# A nanobody against Nudix motif 5, replacement by replacement

The starting design was a nanobody modelled on a deuterostome Nudix (nucleoside diphosphate linked moiety X)-type motif 5 protein, which it gripped mainly through its CDR3 loop.

Target sequence: NSAADGVGIIALLKRTLHKDCVVLVKQFRPPMGCHTLEFPAGLIDDNESAETAALRELKEETGYKGEVVGVTPVTCLDPGLSNCTTNIVMVNINGDDIENINPTQQLGKISDMNNAAVMYQSIIVLSLCL

Starting nanobody: QVQLQESGGGLVQTGGSLRLSCKASGRTSLINLMAWSRQAPGKQREFVASIYVSDGATYYSGSVKGRFTVSRDNAKETVYLQMNDLKPEDSAVYYCAAEVTLSALGLPLYASYWGRGTQVTVSS

Modelled complex:
Amino acid sequence: NSAADGVGIIALLKRTLHKDCVVLVKQFRPPMGCHTLEFPAGLIDDNESAETAALRELKEETGYKGEVVGVTPVTCLDPGLSNCTTNIVMVNINGDDIENINPTQQLGKISDMNNAAVMYQSIIVLSLCL
Amino acid sequence: QVQLQESGGGLVQTGGSLRLSCKASGRTSLINLMAWSRQAPGKQREFVASIYVSDGATYYSGSVKGRFTVSRDNAKETVYLQMNDLKPEDSAVYYCAAEVTLSALGLPLYASYWGRGTQVTVSS
Repeated sequence: NSAADGVGIIALLKRTLHKDCVVLVKQFRPPMGCHTLEFPAGLIDDNESAETAALRELKEETGYKGEVVGVTPVTCLDPGLSNCTTNIVMVNINGDDIENINPTQQLGKISDMNNAAVMYQSIIVLSLCL
Repeated sequence: QVQLQESGGGLVQTGGSLRLSCKASGRTSLINLMAWSRQAPGKQREFVASIYVSDGATYYSGSVKGRFTVSRDNAKETVYLQMNDLKPEDSAVYYCAAEVTLSALGLPLYASYWGRGTQVTVSS
């Protein structure tokens, strides 16, 4: 019943004249010395549902406004590696919506997490057509 | 959420030392790694040092290795950067970062948090 510690977001960008695409972010990971392609993700705030957290994080990291279409049960990849639990949230993005034509990241809210992105401009929104 | 606040910056002469602190608050039990980065005017932000919470393993950029030491307090909500033998090229805003691993269902997922930074100025 309780929400997980965080969310991971699988977001499909849907546009009338284009194939559906999965939205990813490109981030520099200093300990690895390279960029990685990752799904948007973040912690769930106090008194926030997994759905609300996913939409908030998607908007902050990519600028897209989406709608939730599904949420997985609470899960974790490997309890021995992390004590965190995660909901995976599936989101559809109406790419024809005016709000989504020129998406603007709100990276200041993530305590300049964009400093990975700002420092390297490493939060690059990508679309992988299916 | 996780909030980070840096302190300890200032003006120091070449060859001097400074110790930066970064206090974490909020959901700090979820942090798996803390790191320092820096950014000089007109330059891209660069990695300085990191420390893993689980085993204390540390990593350094080549430009600071041997001069800087990252460490973590037993209270575990504060990480430090001891900077020795400072040079004018070390002048920058220094940022603290924290990383939370959210991996699930075979997907490596991460959340990162950054502080607002603290200025270090090394004079000739």

Numbering runs sequentially along each chain, not by an antibody scheme. In the binder's CDR3, Leu102 and Leu109 lay across target strands rich in glycine and hydrophobic residues, while Glu99, Tyr110 and Ser112 gathered around target Arg29. CDR1 reached target Asp5 and Leu43, and the framework added peripheral contacts.

All structures and binding effects here are computed estimates that only experiments could confirm. Each design was compared with the reference, meaning the best design so far.

## p.Leu109Ser

Leu109 in CDR3 rested against target Gly8, Phe39 and Ala41. With serine there, the design was inferior by the score. No reliable binding arrangement emerged, but a small polar side chain probably covered this nonpolar patch poorly.

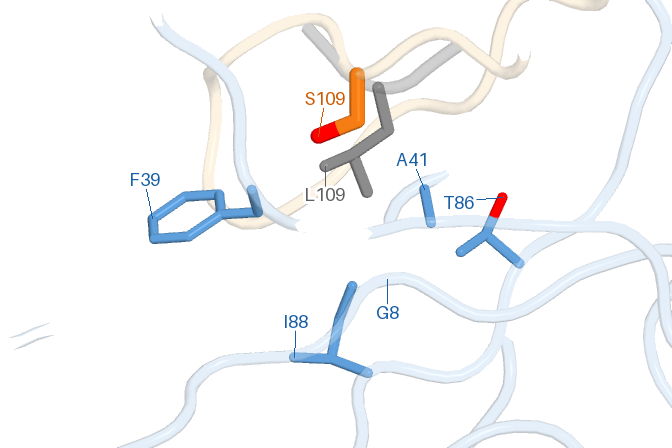
Position 109 in p.Leu109Ser, with the old side chain in gray, the new one in orange, and target residues including Gly8, Phe39 and Ala41 in blue. Only one of the repeated predictions is pictured each time, with dashes for its possible hydrogen bonds; the text goes by what most predictions agree on, which may be fewer bonds.

## p.Leu102Tyr + p.Ser103His

In CDR3, Leu102 contacted target Gly6, Gly42, Leu43 and Cys84, and its backbone hydrogen-bonded to Thr86. Binder Ser103 only grazed target Cys76 and Leu77. The pair proved inferior by the score, and the nanobody could not be placed with confidence. Crowding by the new rings was plausible, though neither could be singled out.

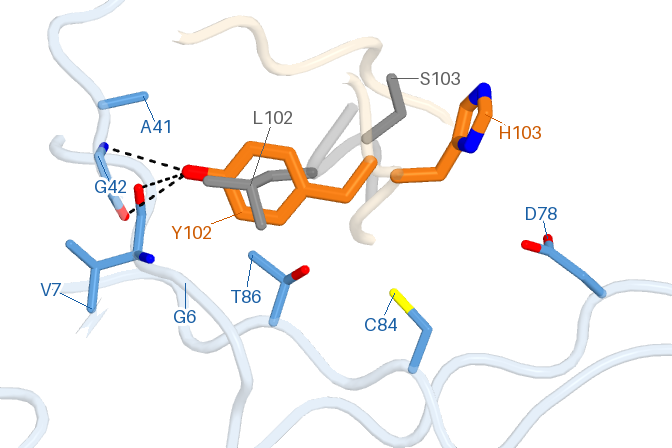
The p.Leu102Tyr + p.Ser103His replacements near target Gly6, Gly42, Cys84 and Thr86.

## p.Leu109Val

Valine replaced the binder leucine covering target Gly8, Phe39 and Ala41. By the score, this design was inferior, and its placement was uncertain. Valine is hydrophobic but shorter than leucine, which suggested that the site needed reach as well as nonpolar character.

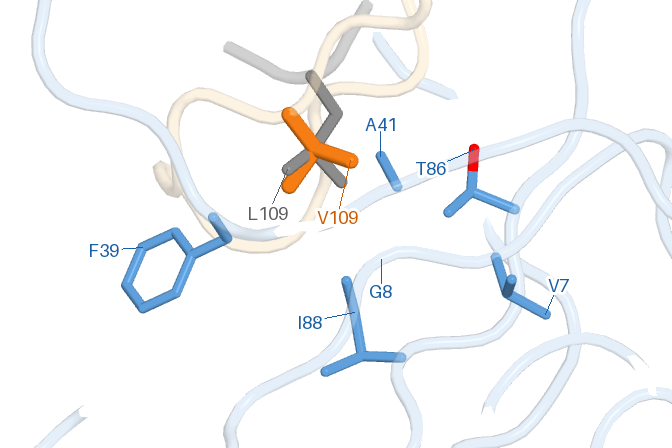
The p.Leu109Val replacement beside target Gly8, Phe39, Ala41 and Ile88.

## p.Ser112Ala

Ser112 in CDR3 formed a hydrogen bond with target Arg29. Alanine gave a design inferior by the score, with no dependable model of the complex. Since alanine is serine without its hydroxyl, loss of that polar group was the likely cause.

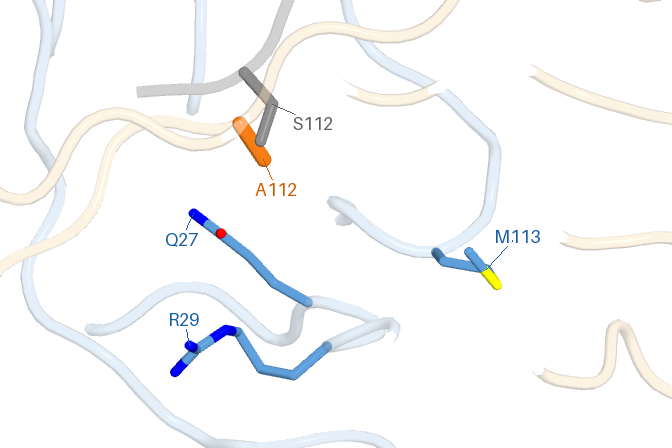
The p.Ser112Ala replacement with target Gln27, Arg29 and Met113.

## p.Leu30Val

Leu30 in CDR1 lay against target Asp5, Leu43 and Cys84. The valine design was superior by the score and became the reference.

Val30 kept target Leu43 and Cys84 but let go of Asp5, while binder Leu102 lost its contact with target Leu43. A compact side chain may have fitted the hydrophobic part of this site without pressing on the charged aspartate.

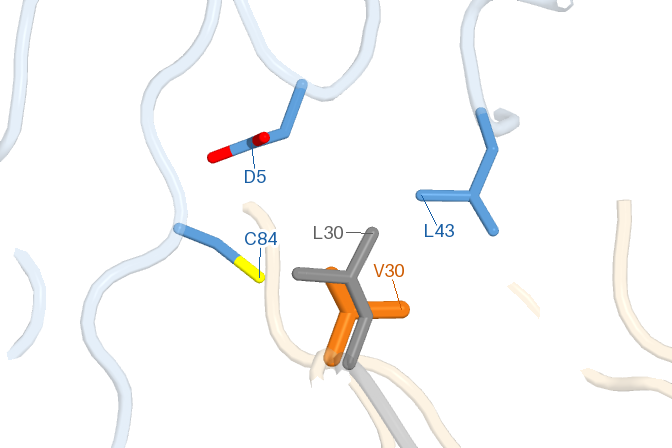
The p.Leu30Val replacement beside target Asp5, Leu43 and Cys84.

## p.Thr101Asn

In the new reference, Thr101 of CDR3 only brushed target Ser82 and Cys84. Asparagine made the design superior by the score, and it was carried forward with Val30.

Asn101 hydrogen-bonded to the backbone of target Leu81, and its own backbone bonded to Ser82. Binder Leu109 also gained contact with target Ile88. The longer amide side chain probably suited the exposed backbone of this target loop.

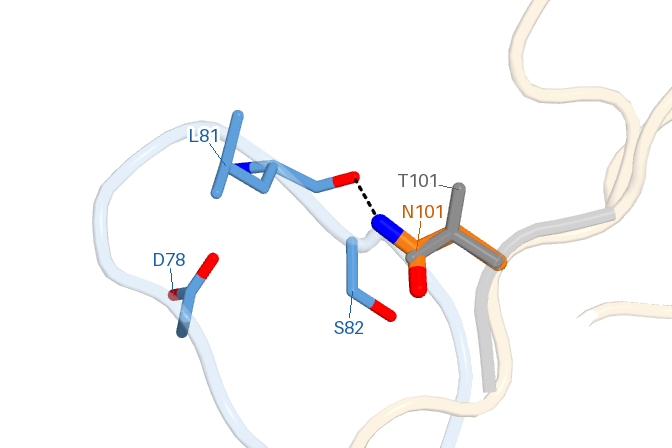
The p.Thr101Asn replacement near target Asp78, Leu81 and Ser82.

## p.Glu99Tyr

Glu99 in CDR3 made a salt bridge with target Arg29 and touched Pro31. Tyrosine left the design inferior by the score.

The ring settled against target Pro30, and binder Tyr110 gained target Glu38. However, the salt bridge disappeared, binder Leu105 and Leu109 left target Ile88, and binder Trp114 left target Pro30. A neutral ring apparently could not make up for the lost charge pairing.

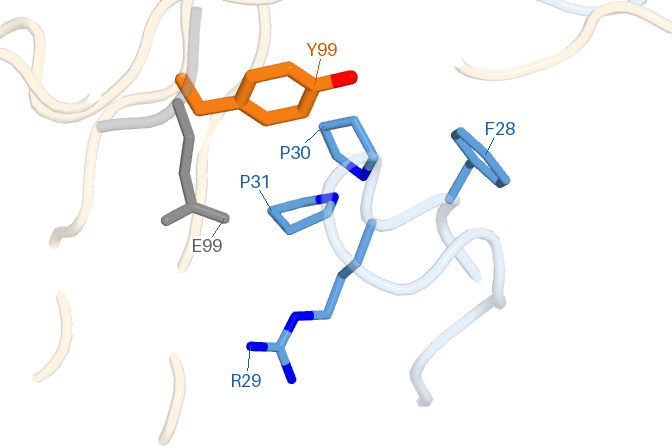
The p.Glu99Tyr replacement with target Phe28, Arg29, Pro30 and Pro31.

## p.Val100Trp + p.Leu102Asn

In CDR3, Val100 leaned on target Leu43, and Leu102 covered target Gly6, Gly42 and Cys84. This combination was far inferior by the score and yielded no trustworthy placement. Tryptophan added considerable bulk, while asparagine put a polar group on a nonpolar surface. Either could have been responsible.

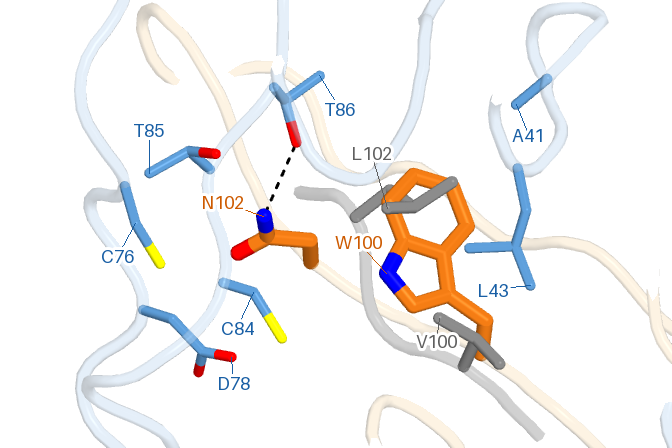
The p.Val100Trp + p.Leu102Asn replacements near target Ala41, Leu43, Cys84 and Thr86.

## p.Leu107Phe

Leu107 in CDR3 had only glancing contact with target Ile10, Phe39 and Ile88. With phenylalanine, the design was comparable by the score, so the reference stayed. The ring pressed more closely against those same residues, yet this extra packing brought no clear predicted benefit.

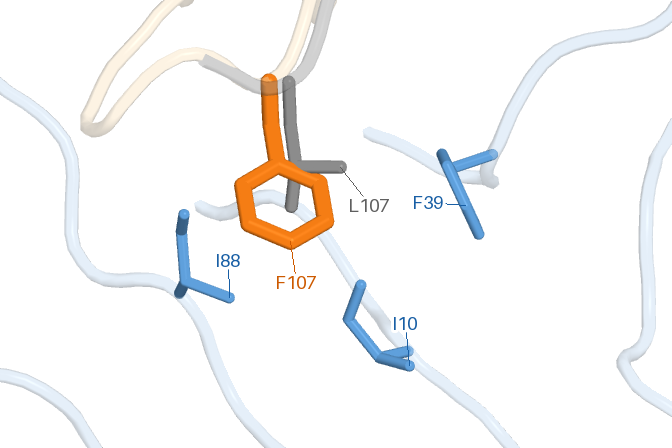
The p.Leu107Phe replacement beside target Ile10, Phe39 and Ile88.

## p.Leu102Tyr

This time tyrosine alone replaced binder Leu102, which sat over target Gly6, Gly42 and Cys84. The result was far inferior by the score, and no convincing complex was predicted. Tyrosine was thus enough to harm this reference. Glycines let a partner lie close to the backbone, and a long ring tipped with a hydroxyl probably could not nestle there.

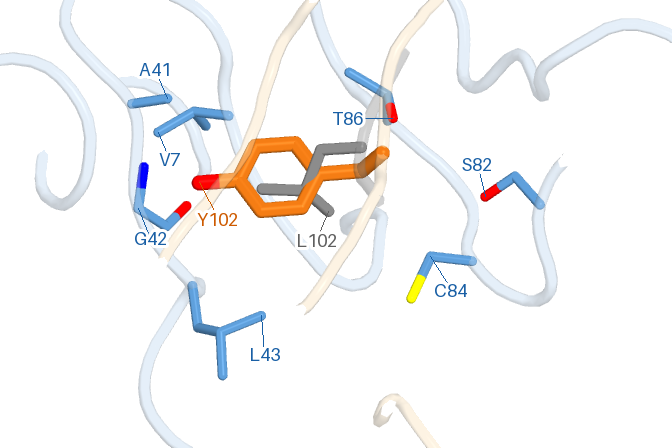
The p.Leu102Tyr replacement near target Gly42, Leu43, Cys84 and Thr86.

## p.Leu109Ala + p.Tyr113Lys

Binder Leu109 spanned target Gly8, Phe39, Ala41 and Ile88, while Tyr113, also in CDR3, rested on target Leu43. Together the replacements were inferior by the score.

Ala109 scarcely reached its patch, and Lys113 only skimmed target Asn115. The nanobody shifted, bringing its Tyr52 and Tyr59 onto target Pro31 and pulling its Val30 off target Leu43. Both replacements gave up hydrophobic contact, so both may have contributed.

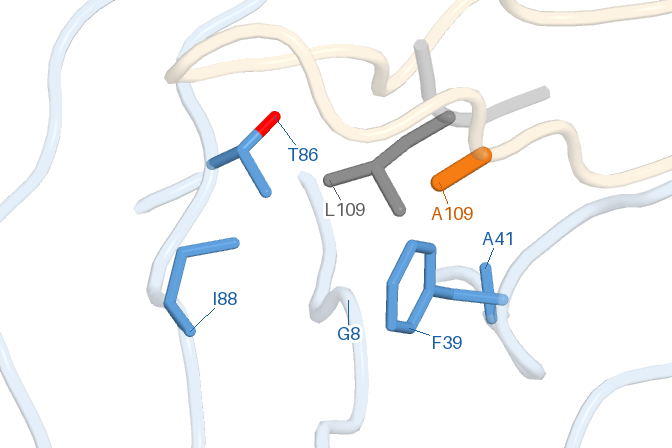
The p.Leu109Ala replacement beside target Gly8, Phe39, Ala41 and Ile88.

## p.Asn32Arg + p.Leu102Ile

Asn32 in CDR1 lightly touched target Leu81, and binder Leu102 lay on target Gly6, Gly42 and Cys84. By the score, the new design was far inferior.

Arg32 put a positive charge near target Arg29. Ile102 kept the glycine contacts and the backbone bond to target Thr86, but lost Cys84. Binder Arg27 also switched its salt bridge from target Asp5 to Asp46. Charge repulsion, isoleucine's different branching, or both could have explained the drop.

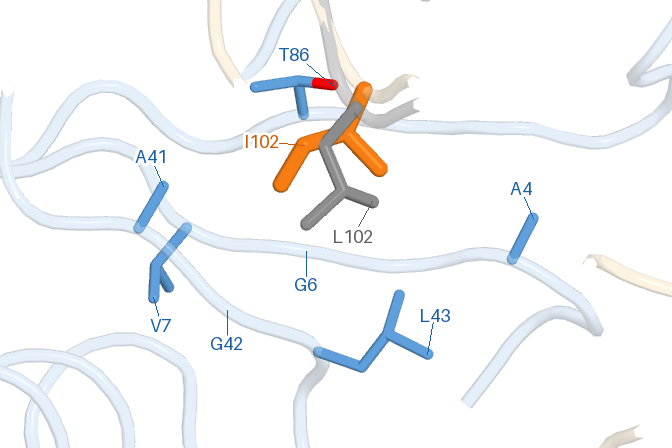
The p.Leu102Ile replacement near target Gly6, Gly42, Leu43 and Thr86.

## p.Leu102Phe + p.Leu105Val

Binder Leu102 occupied its site by target Gly6, Gly42 and Cys84, while Leu105, further along CDR3, contacted target Thr75 and Ile88. This design came out inferior by the score.

Phe102 kept leucine's contacts and added target Leu43, so a ring could be accommodated. Val105, however, lost target Thr75 and hardly reached Ile88. Binder Val100 and Leu109 also lost target Leu43 and Ile88, respectively. Either the ring or the shortened side chain may have unsettled the loop.

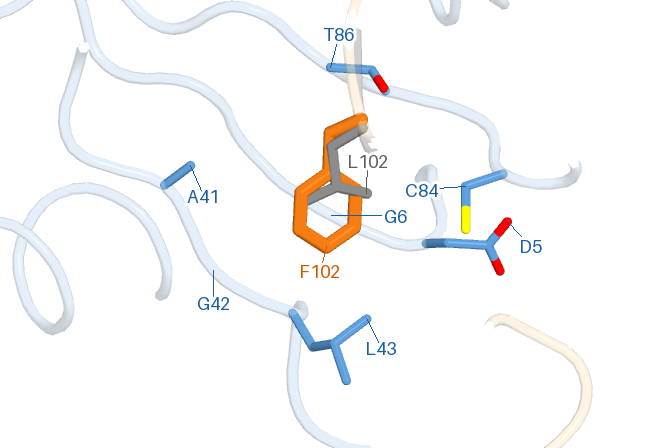
The p.Leu102Phe replacement beside target Gly6, Gly42, Leu43 and Cys84.

## p.Ser103Met + p.Tyr110Ile

In CDR3, Ser103 sat loosely by target Leu77 and Thr86, and Tyr110 lay against target Arg29. Replacing both produced a design inferior by the score.

Met103 engaged target Leu77, Ile110 contacted target Arg29 and Glu38, and binder Pro108 formed a backbone hydrogen bond with target Phe39. Meanwhile, binder Leu105 and Leu109 both withdrew from target Ile88. The gains perhaps came at the expense of this hydrophobic contact, though the responsible replacement remained unclear.

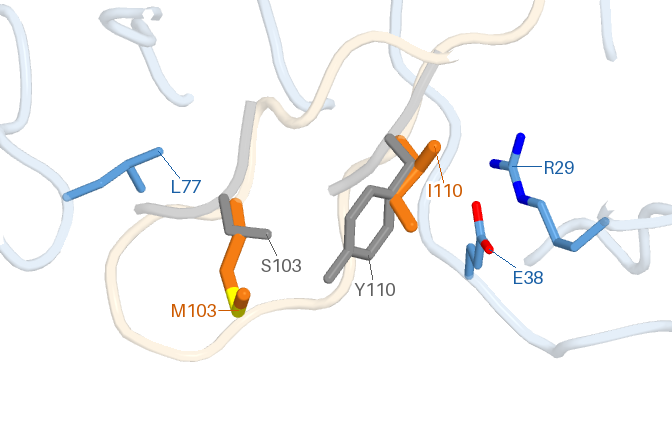
The p.Ser103Met + p.Tyr110Ile replacements with target Arg29, Glu38 and Leu77.

## p.Leu109Phe + p.Ala111Val

Binder Leu109 covered target Gly8, Phe39, Ala41 and Ile88, while nearby Ala111 made only faint contact with target Ala41 and Gly42. The pair was superior by the score and joined Val30 and Asn101 in the reference.

Phe109 retained all of leucine's partners, and Val111 sat firmly on target Ala41 and Gly42. Binder Arg27 gained target Leu43 as binder Val100 lost it. Larger nonpolar side chains probably filled this surface better, consistent with the poor showing of smaller residues at 109, but neither replacement was tested alone.

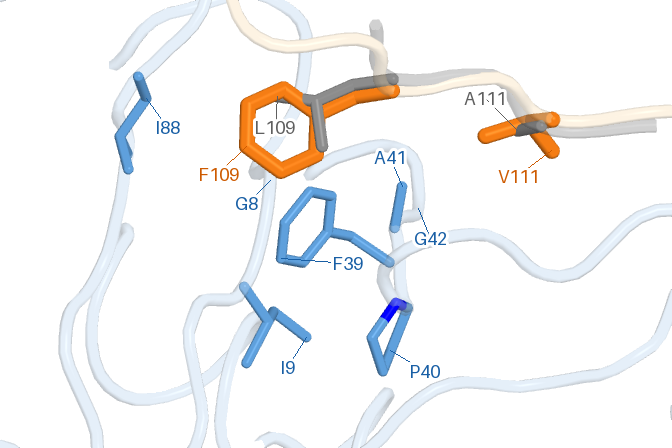
The p.Leu109Phe + p.Ala111Val replacements over target Gly8, Phe39, Ala41, Gly42 and Ile88.

## p.Val100Ile

Binder Val100 now only grazed target Leu43 and Cys84. Isoleucine was essentially equivalent by the score and was not kept. It restored contact with target Leu43, perhaps redundantly, since binder Arg27, Val30 and Tyr113 already surrounded that residue.

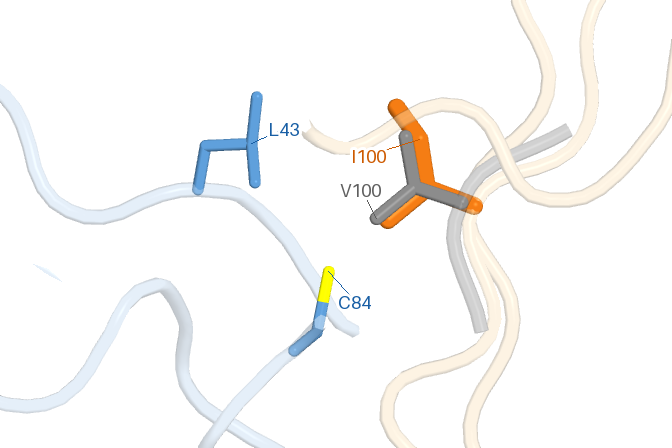
The p.Val100Ile replacement beside target Leu43 and Cys84.

## p.Asn101Ala

In this reference, binder Asn101 held target Ser82 through a backbone hydrogen bond. With alanine, the design was far inferior by the score.

That bond survived, and binder Ala104 gained target Ile88, but binder Ile31 lost its backbone bond to target Asn83. These changes did not fully explain so large a drop. Asparagine, having outperformed both threonine and alanine, may have helped organize CDR1 and CDR3 against the target loop.

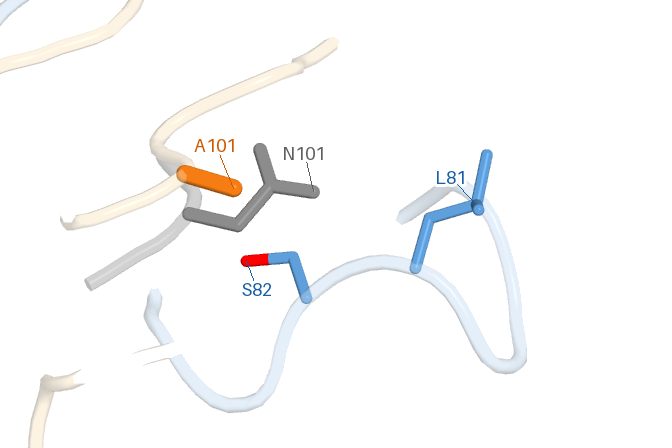
The p.Asn101Ala replacement near target Leu81 and Ser82.

## The final design

The best design carried p.Leu30Val + p.Thr101Asn + p.Leu109Phe + p.Ala111Val. It was far superior to the start by the score, although its predicted interface was only moderately confident.

Final nanobody: QVQLQESGGGLVQTGGSLRLSCKASGRTSVINLMAWSRQAPGKQREFVASIYVSDGATYYSGSVKGRFTVSRDNAKETVYLQMNDLKPEDSAVYYCAAEVNLSALGLPFYVSYWGRGTQVTVSS

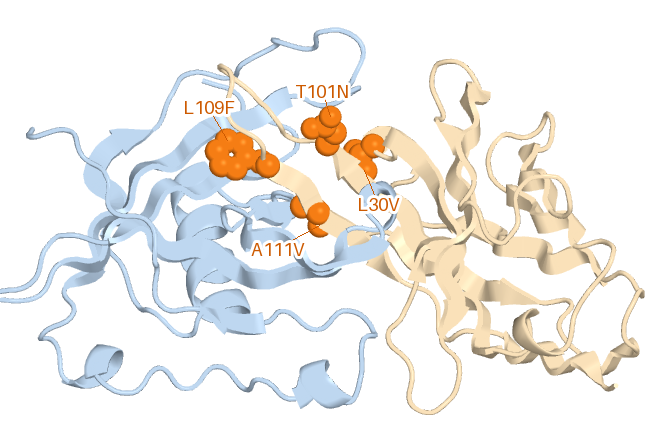
The whole final complex, with the target in pale blue, the binder in pale orange, and side chains that differ from the start as orange spheres.

## What the target wanted from a binder

The predictions favored close hydrophobic coverage of the target's strands. Binder position 109 needed a large nonpolar side chain over target Gly8, Phe39, Ala41 and Ile88, and phenylalanine did best in combination with Val111. No design replacing binder Leu102, over target Gly6 and Gly42, matched its reference. Binder Leu105 held target Thr75 and Ile88, while compact valine suited binder position 30.

Around this core, the predictions favored asparagine at binder position 101, beside the target loop from Leu81 to Asn83, and the charge of binder Glu99 opposite target Arg29. Serine was preferred to alanine at binder position 112, although in the final model it lay against target Pro30 instead of bonding to Arg29.

The predictions argued against small residues at binder position 109, tyrosine at 102 and, less certainly, positive charge near target Arg29. Modestly larger hydrophobic residues at binder positions 100 and 107 added contact without a clear gain in predicted binding.